# A two-helix minibinder at a leucine-rich site on an acyltransferase

A tyrosine is the only aromatic residue in this binding site, a largely helical surface rich in leucine. The site belongs to 1-acyl-sn-glycerol-3-phosphate acyltransferase from Streptosporangiales, and the binder was a 65-residue miniprotein. Every structure here, and every gain or loss in binding, was computed rather than measured.

Target sequence: MNGALLRRYLWRTAFACNGGLRVEGTVPDGPCVVVANHSSHADTAALLAALPARRRPVVAAAADYWFAGPLRSLVCRTLVAGFPVRRGGGGSADLAHAVRLLEGGRIVVVFPEGTRSRDGRVGAFRSGAARVAEKAGVPIQPVTIQGTSEVLPVHGRVRRGQVLVRFNRPVHDLESAHDLIEADIS

Starting binder: DRDRDRDGDGGRDRERFERFKRFMKRFYRAMLKLAREDMSPEELEQLKRAFDKFFDAFEEFFRAQ

The two are predicted to dock like this:
Amino acid sequence: MNGALLRRYLWRTAFACNGGLRVEGTVPDGPCVVVANHSSHADTAALLAALPARRRPVVAAAADYWFAGPLRSLVCRTLVAGFPVRRGGGGSADLAHAVRLLEGGRIVVVFPEGTRSRDGRVGAFRSGAARVAEKAGVPIQPVTIQGTSEVLPVHGRVRRGQVLVRFNRPVHDLESAHDLIEADIS
Amino acid sequence: DRDRDRDGDGGRDRERFERFKRFMKRFYRAMLKLAREDMSPEELEQLKRAFDKFFDAFEEFFRAQ
């Protein structure tokens, strides 16, 4: 499917037109669970622009928001590559689905804070991302995203600015991922 | 929840959609210029086809309104 290629270049173009996107570190070459700090809707776009299209990355998306209506659902499926997850935990069904995506060679993106940060700080990582990665036999790929809260704040309009996506070393636990991301931001 | 705009203003909605289409065509050209330097001709054709499908899906959605 060529949707991943479209999303990568659509978002790379959008960022190039709006101040630039810098990608640092080693981009993953295999299936993994990407975990990242989250402060803006632009975070998803930045990850899709930076991740390899051949791995057809998909994003765990809050079902109550993105799939509540036909326009949001169309946007989510086409521009975000989202699959629905329940915020209170979908139990074993959501876990099994994410594992099947990873076993199919894809990258699964999870924002483990649960919600976007409102003060720019990295919140506690509370998610099943580590359990999904362990069950699928893949690493956790920590990614630090900077600049998106200035470009697309939670409340406000798009502003010009550079966005940075940094790929840290792969890890196998959420505490390590949190520490690497927090060190980059502080 | 902010879609309070009603269908009673169809001429203005059509004009907005036509401006959106023109913007998307300009954006498409910029995307192809960026992508042409980084990919094979085969990959570039895949990108063009994917964009056409994307644009068609949004056009069909707005026609169904």
């Amino acid at each position: 499917m060529n949707g991943a290629l479209l999303r990568r270049y659509l978002w790379r173009t959008a960022f190039a037109c709006n101040g630039g996107l810098r990608v640092e570190g080693t981009v993953p070459d295999g299936p993994c669970v990407v975990v990242a700090n989250h402060s803006s809707h632009a975070d998803t776009a930045a990850l899709l622009a930076a991740l390899p299209a051949r791995r057809r990355p998909v994003v765990a998306a809050a079902a109550d928001y993105w799939f509540a209506g036909p326009l949001r659902s169309l946007v989510c499926r086409t521009l975000v590559a989202g699959f629905p997850v329940r915020r209170g935990g979908g139990g074993s069904a959501d876990l099994a689905h994410a594992v099947r995506l990873l076993e199919g060679g894809r990258i699964v993106v999870v924002f483990p804070e649960g919600t976007r940060s409102r003060d720019g700080r990295v919140g506690a990582f509370r998610s099943g991302a580590a359990r999904v990665a362990e069950k699928a036999g893949v690493p956790i790929q920590p990614v630090t995203i900077q600049g998106t809260s200035e470009v697309l704040p939670v409340h406000g309009r798009v502003r010009r600015g550079q966005v940075l996506v940094r790929f840290n070393r792969p890890v196998h636990d959420l505490e390590s991922a949190h520490d690497l991301i927090e060190a980059d931001i502080s | 929840d902010r879609d309070r705009d009603r269908d009673g203003d169809g001429g203005r909605d059509r004009e907005r959609f036509e401006r959106f289409k023109r913007f998307m065509k300009r954006f498409y050209r910029a995307m192809l210029k960026l992508a042409r330097e980084d990919m094979s001709p085969e990959e570039l054709e895949q990108l063009k086809r994917a964009f056409d499908k994307f644009f068609d899906a949004f056009e069909e959605f707005f026609r169904a309104q």

The binder's first helix and the following loop lay around that tyrosine, Tyr9. Its second helix ran from the target's Leu5 and Leu6 to a greasy patch between Pro70 and Leu79. A script chose the replacements, and each mutant was compared with the baseline, the best design up to that point.

## Hydrophobic contacts along both helices

First came p.Phe27Leu + p.Phe58Leu. Predicted affinity for the target worsened. The binder's Phe27 had rested against the target's Leu10, Thr13 and Ala14, and its Phe58 against Leu74 and Val75. The mutant could not be placed reliably, so its contacts were unknown. Leucine offers less surface than phenylalanine, but neither replacement could be blamed individually.

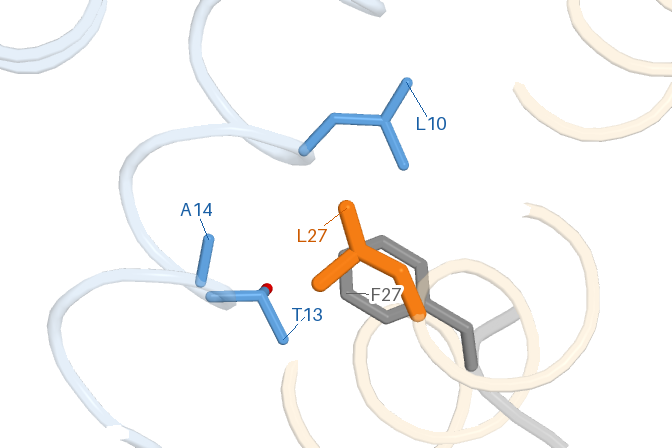
Binder p.Phe27Leu near target Leu10, Thr13 and Ala14, with the old side chain in gray, the new in orange and target residues in blue. Dashes in these pictures mark polar contacts in a single prediction; a bond that most other predictions lack is treated as absent in the text.

What p.Met31Gln did to predicted binding was reduce it sharply. The binder's Met31 had nestled among the target's Leu6, Tyr9 and Thr13, and no dependable arrangement emerged with glutamine. The two side chains are similar in length, so the likely trouble was a polar amide in mostly nonpolar surroundings.

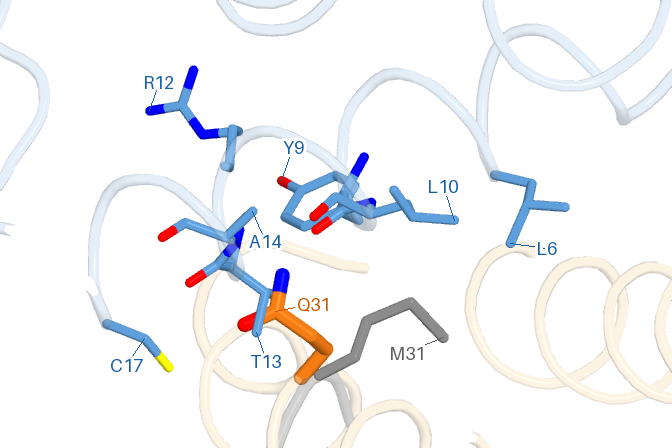
Binder p.Met31Gln, overlaid on the earlier design's pose, near target Leu6, Tyr9 and Thr13.

Under p.Leu47Thr + p.Phe61Tyr, modelled binding was far worse. The binder's Leu47 had bridged the target's Leu5, Leu6 and Tyr9, while its Phe61 covered Pro70, Leu71 and Leu74. The mutant's position was uncertain. Both replacements brought a hydroxyl to a greasy surface, and threonine also shortened the reach, so either could have hurt.

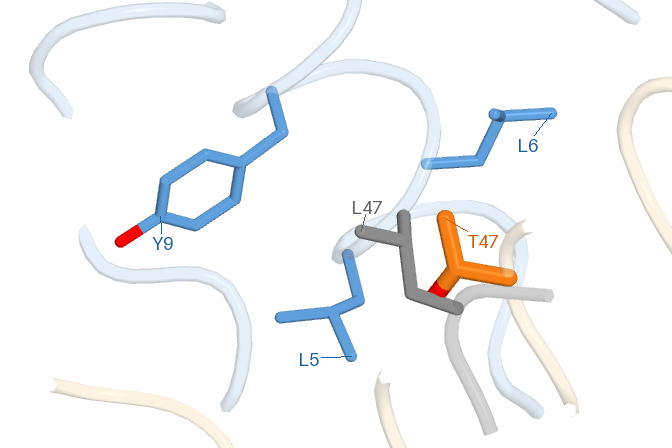
Binder p.Leu47Thr, overlaid on the earlier design's pose, near target Leu5, Leu6 and Tyr9.

## Around the target's Tyr9 and Leu6

When the binder carried p.Asp38Glu + p.Gln46Glu, it was predicted to bind more strongly. Its Asp38 had only grazed the target's Tyr9. Glu38, one methylene longer, lay against that tyrosine, hydrogen-bonded to it and formed a salt bridge with the target's Arg12. Binder residue 46 meanwhile moved from the target's Asn2 to Leu5. The new polar contacts offered an appealing explanation, though neither replacement was tested alone. Both entered the baseline.

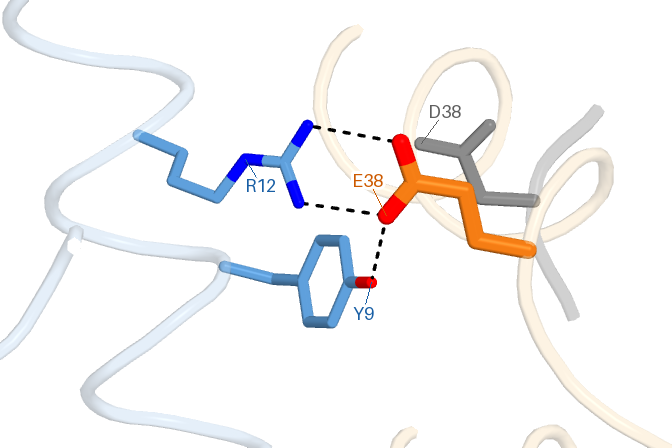
Binder p.Asp38Glu beside target Tyr9 and Arg12.

Next was p.Phe51Met. Computed affinity fell steeply. The binder's Phe51 had leaned on the target's Leu6, and the mutant had no trustworthy placement. Methionine is also hydrophobic, which suggested that the ring's bulk or rigidity mattered.

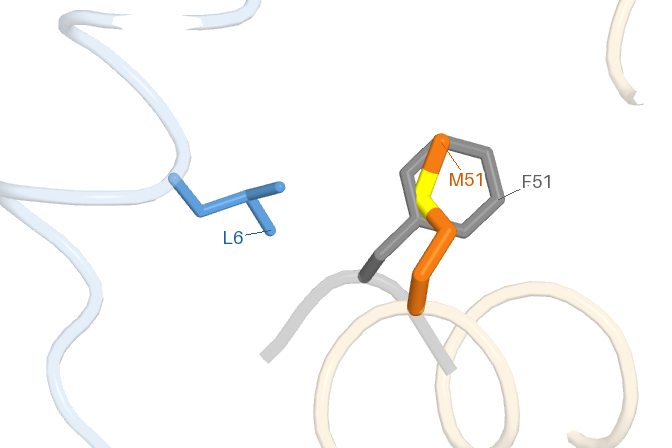
Binder p.Phe51Met beside target Leu6.

## The two ends of the second helix and the loop

The effect of p.Phe61Gln was to reduce predicted binding. Where the binder's Phe61 had spanned the target's Pro70, Leu71 and Leu74, glutamine kept only Leu71, which the binder's Phe58 now touched too. A narrow, polar side chain was probably a poor cover for this broad nonpolar patch.

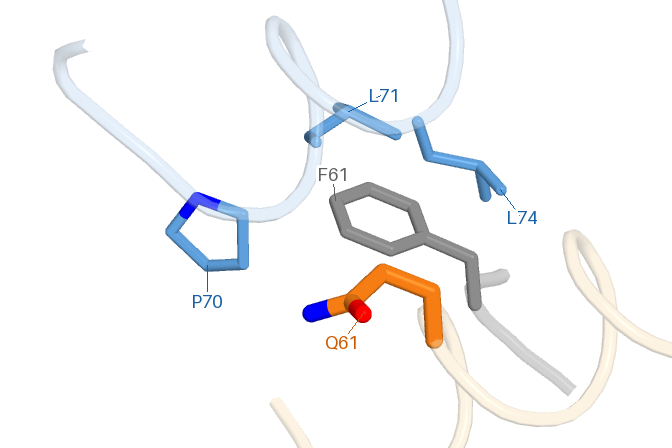
Binder p.Phe61Gln near target Pro70, Leu71 and Leu74.

Under p.Glu43Pro, expected binding was much worse. The binder's Glu43 had merely brushed the target's Leu5, too little contact to explain the loss, and the mutant could not be positioned with confidence. Proline restricts the backbone and may have disturbed the start of the second helix.

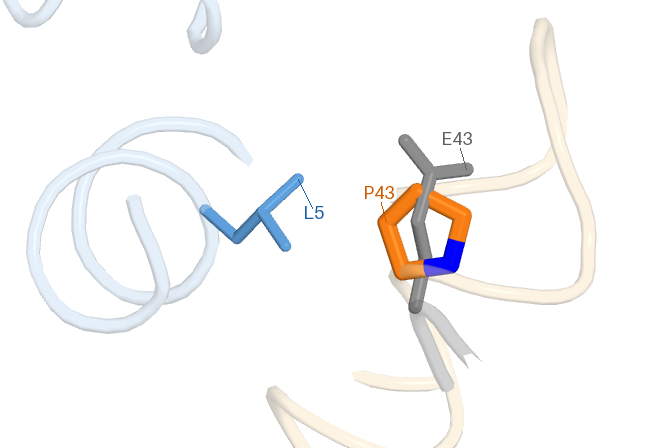
Binder p.Glu43Pro, overlaid on the earlier design's pose, near target Leu5.

Given p.Met39Leu, the binder was expected to hold the target more strongly. In the binder's loop, Met39 had touched the target's Tyr9, and leucine kept that contact while adding Leu5. Its branched end plausibly filled the space between them better. Leu39 joined the baseline.

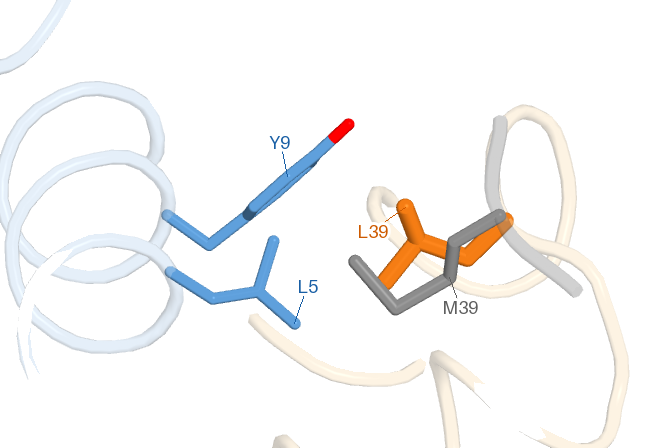
Binder p.Met39Leu beside target Leu5 and Tyr9.

## Along the target's N-terminal helix

Then came p.Phe27Leu + p.Ala50Leu. Predicted affinity improved. The binder's Leu27 kept the target's Leu10 and Thr13 but gave up Ala14, and its Met31 gained Leu10. At binder position 50, alanine had reached only the target's Leu6, whereas leucine also met Met1 and Asn2.

That added coverage may have driven the gain, although the pairing left the credit unresolved. Leu27 had now appeared in both a losing and a winning pair, so its own effect remained unknown. Both replacements were carried forward.

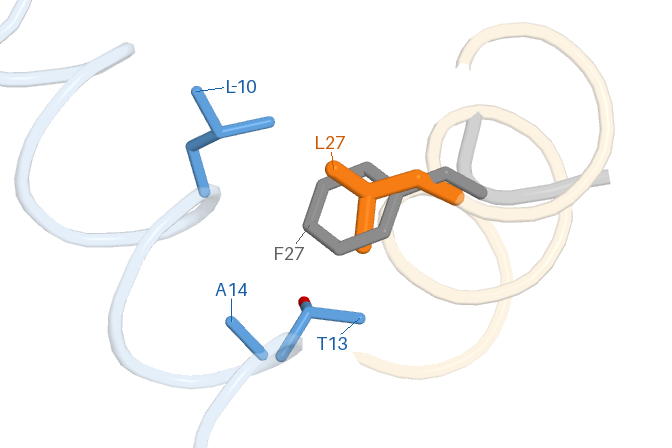
Binder p.Phe27Leu near target Leu10, Thr13 and Ala14.

## Aromatic side chains and their neighbors

What p.Phe51Tyr + p.Phe61Ile did to modelled binding was weaken it. The binder's Tyr51 still met the target's Leu6. Its Ile61 retained Leu71 and Leu74 but lost Pro70, and its Phe58 slipped off Val75. The visible losses clustered around position 61, though the new hydroxyl at 51 could also have contributed.

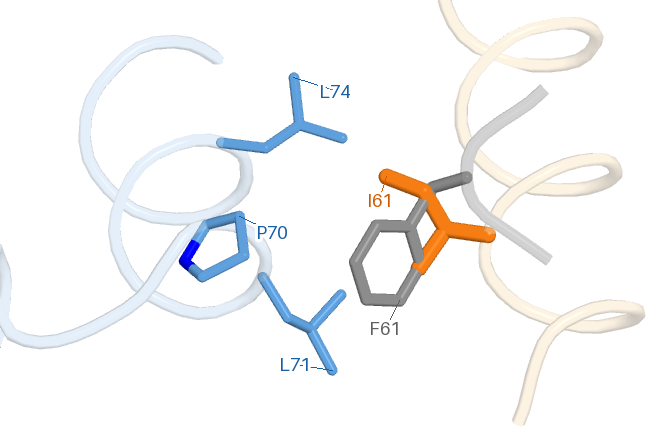
Binder p.Phe61Ile near target Pro70, Leu71 and Leu74.

Under p.Tyr28Glu, predicted binding was far worse. Neither side chain at this binder position made lasting contact with the target. Yet the binder's Leu27 and Met31 both lost the target's Thr13, and its Leu34 lost Tyr9, while its Phe54 picked up Leu10. Tyr28 may have braced the first helix in a way that a smaller, charged residue could not.

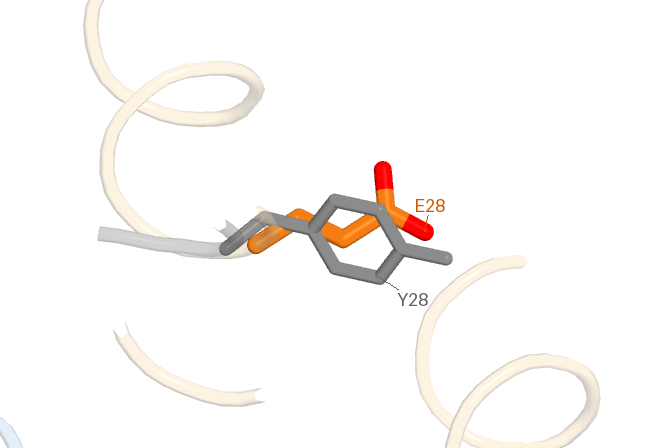
Binder p.Tyr28Glu, with no target residue close enough to be drawn.

With p.Phe61Ile alone, the binder was predicted to bind less strongly. Isoleucine held only the target's Leu74, giving up Pro70 and Leu71. New contacts from the binder's Phe51 to Leu10 and from its Ala57 to Leu74 apparently did not compensate. As with glutamine, the loss suggested that this patch needed a ring's breadth, which a hydrophobic chain alone did not supply.

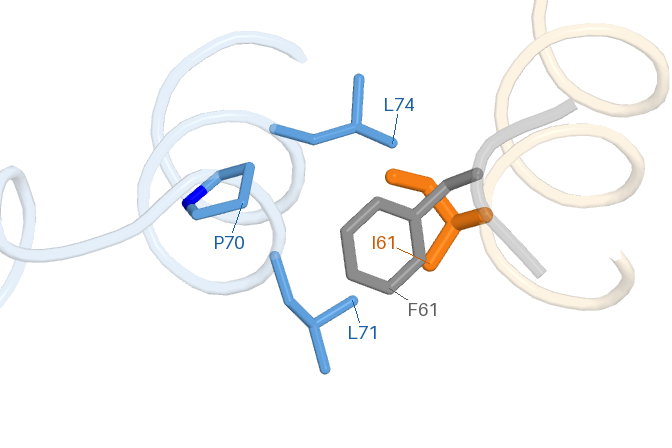
Binder p.Phe61Ile, made alone, near target Pro70, Leu71 and Leu74.

Next came p.Phe58Val. Computed affinity declined. The binder's Phe58 had reached the target's Leu74, Val75 and Thr78, but valine made no persistent contact, and the binder's Phe61 lost Leu74 too. Valine was probably too short to cross the gap, consistent with the earlier loss in the pair containing Leu58.

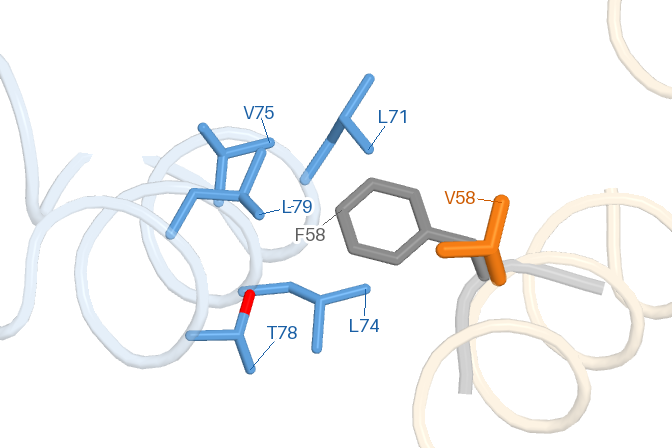
Binder p.Phe58Val near target Leu74, Val75 and Thr78.

The effect of p.Leu34Val + p.Phe51Tyr was to lower predicted binding. The binder's Leu34 had lain against the target's Tyr9 and Arg12, while valine reached only Tyr9. The binder's Tyr51 again preserved the contact with Leu6. Valine's shorter reach, its poorer fit to a helix or the tyrosine hydroxyl could each have played a part.

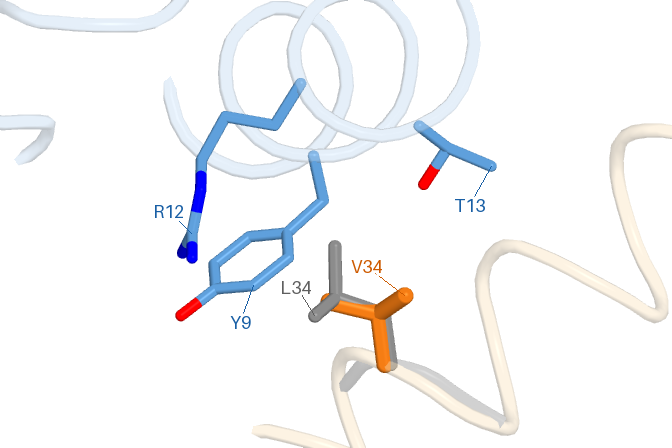
Binder p.Leu34Val near target Tyr9, Arg12 and Thr13.

Under p.Phe51Ile + p.Phe61Tyr, modelled binding was much worse. The binder's Ile51 scarcely reached the target's Leu6, and its Tyr61 kept Leu71 but lost Pro70 and Leu74. Between them, the binder's Phe54 lost Thr78, and its Phe58 lost Leu74 and Val75. Much of the second helix seemed to have loosened, with the blame impossible to divide.

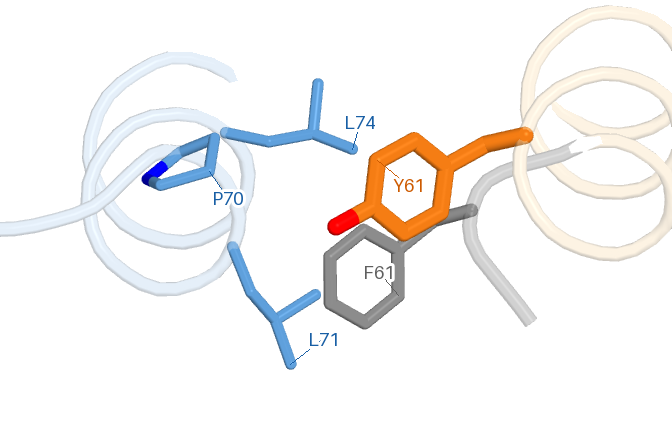
Binder p.Phe61Tyr near target Pro70, Leu71 and Leu74.

## What the target wants

The best design overall carried p.Phe27Leu + p.Asp38Glu + p.Met39Leu + p.Gln46Glu + p.Ala50Leu. It was predicted to bind far better than the starting binder, with a confidently modelled interface.

Final binder: DRDRDRDGDGGRDRERFERFKRFMKRLYRAMLKLAREELSPEELEELKRLFDKFFDAFEEFFRAQ

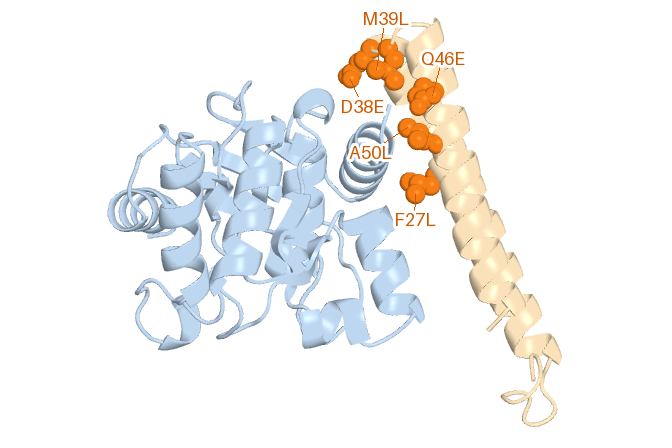
The final complex, with the target in pale blue, the binder in pale orange and side chains that differ from the start as orange spheres.

Along the target's N-terminal helix, the predictions favored a continuous nonpolar face: binder Leu27, Met31, Leu34, Ala35, Leu39 and Leu47, with Leu50 extending toward the target's Met1. At its edge they favored Glu38, an acid long enough to reach both the target's Tyr9 and Arg12. Of the retained replacements, only Leu39 was tested alone.

On the binder's second helix, they favored phenylalanine at 51 against the target's Leu6, and at 58 and 61 over the patch from Pro70 to Thr78. The binder's Phe54 linked these regions but was never varied. Every mutant that replaced Phe51, Phe58 or Phe61 was predicted to bind worse, although tyrosine was only tried in pairs.

The predictions argued against shrinking those rings or putting a polar amide at binder position 31 or 61. They also disfavored proline at 43 and glutamate in place of Tyr28, two positions that mattered despite having little or no contact with the target.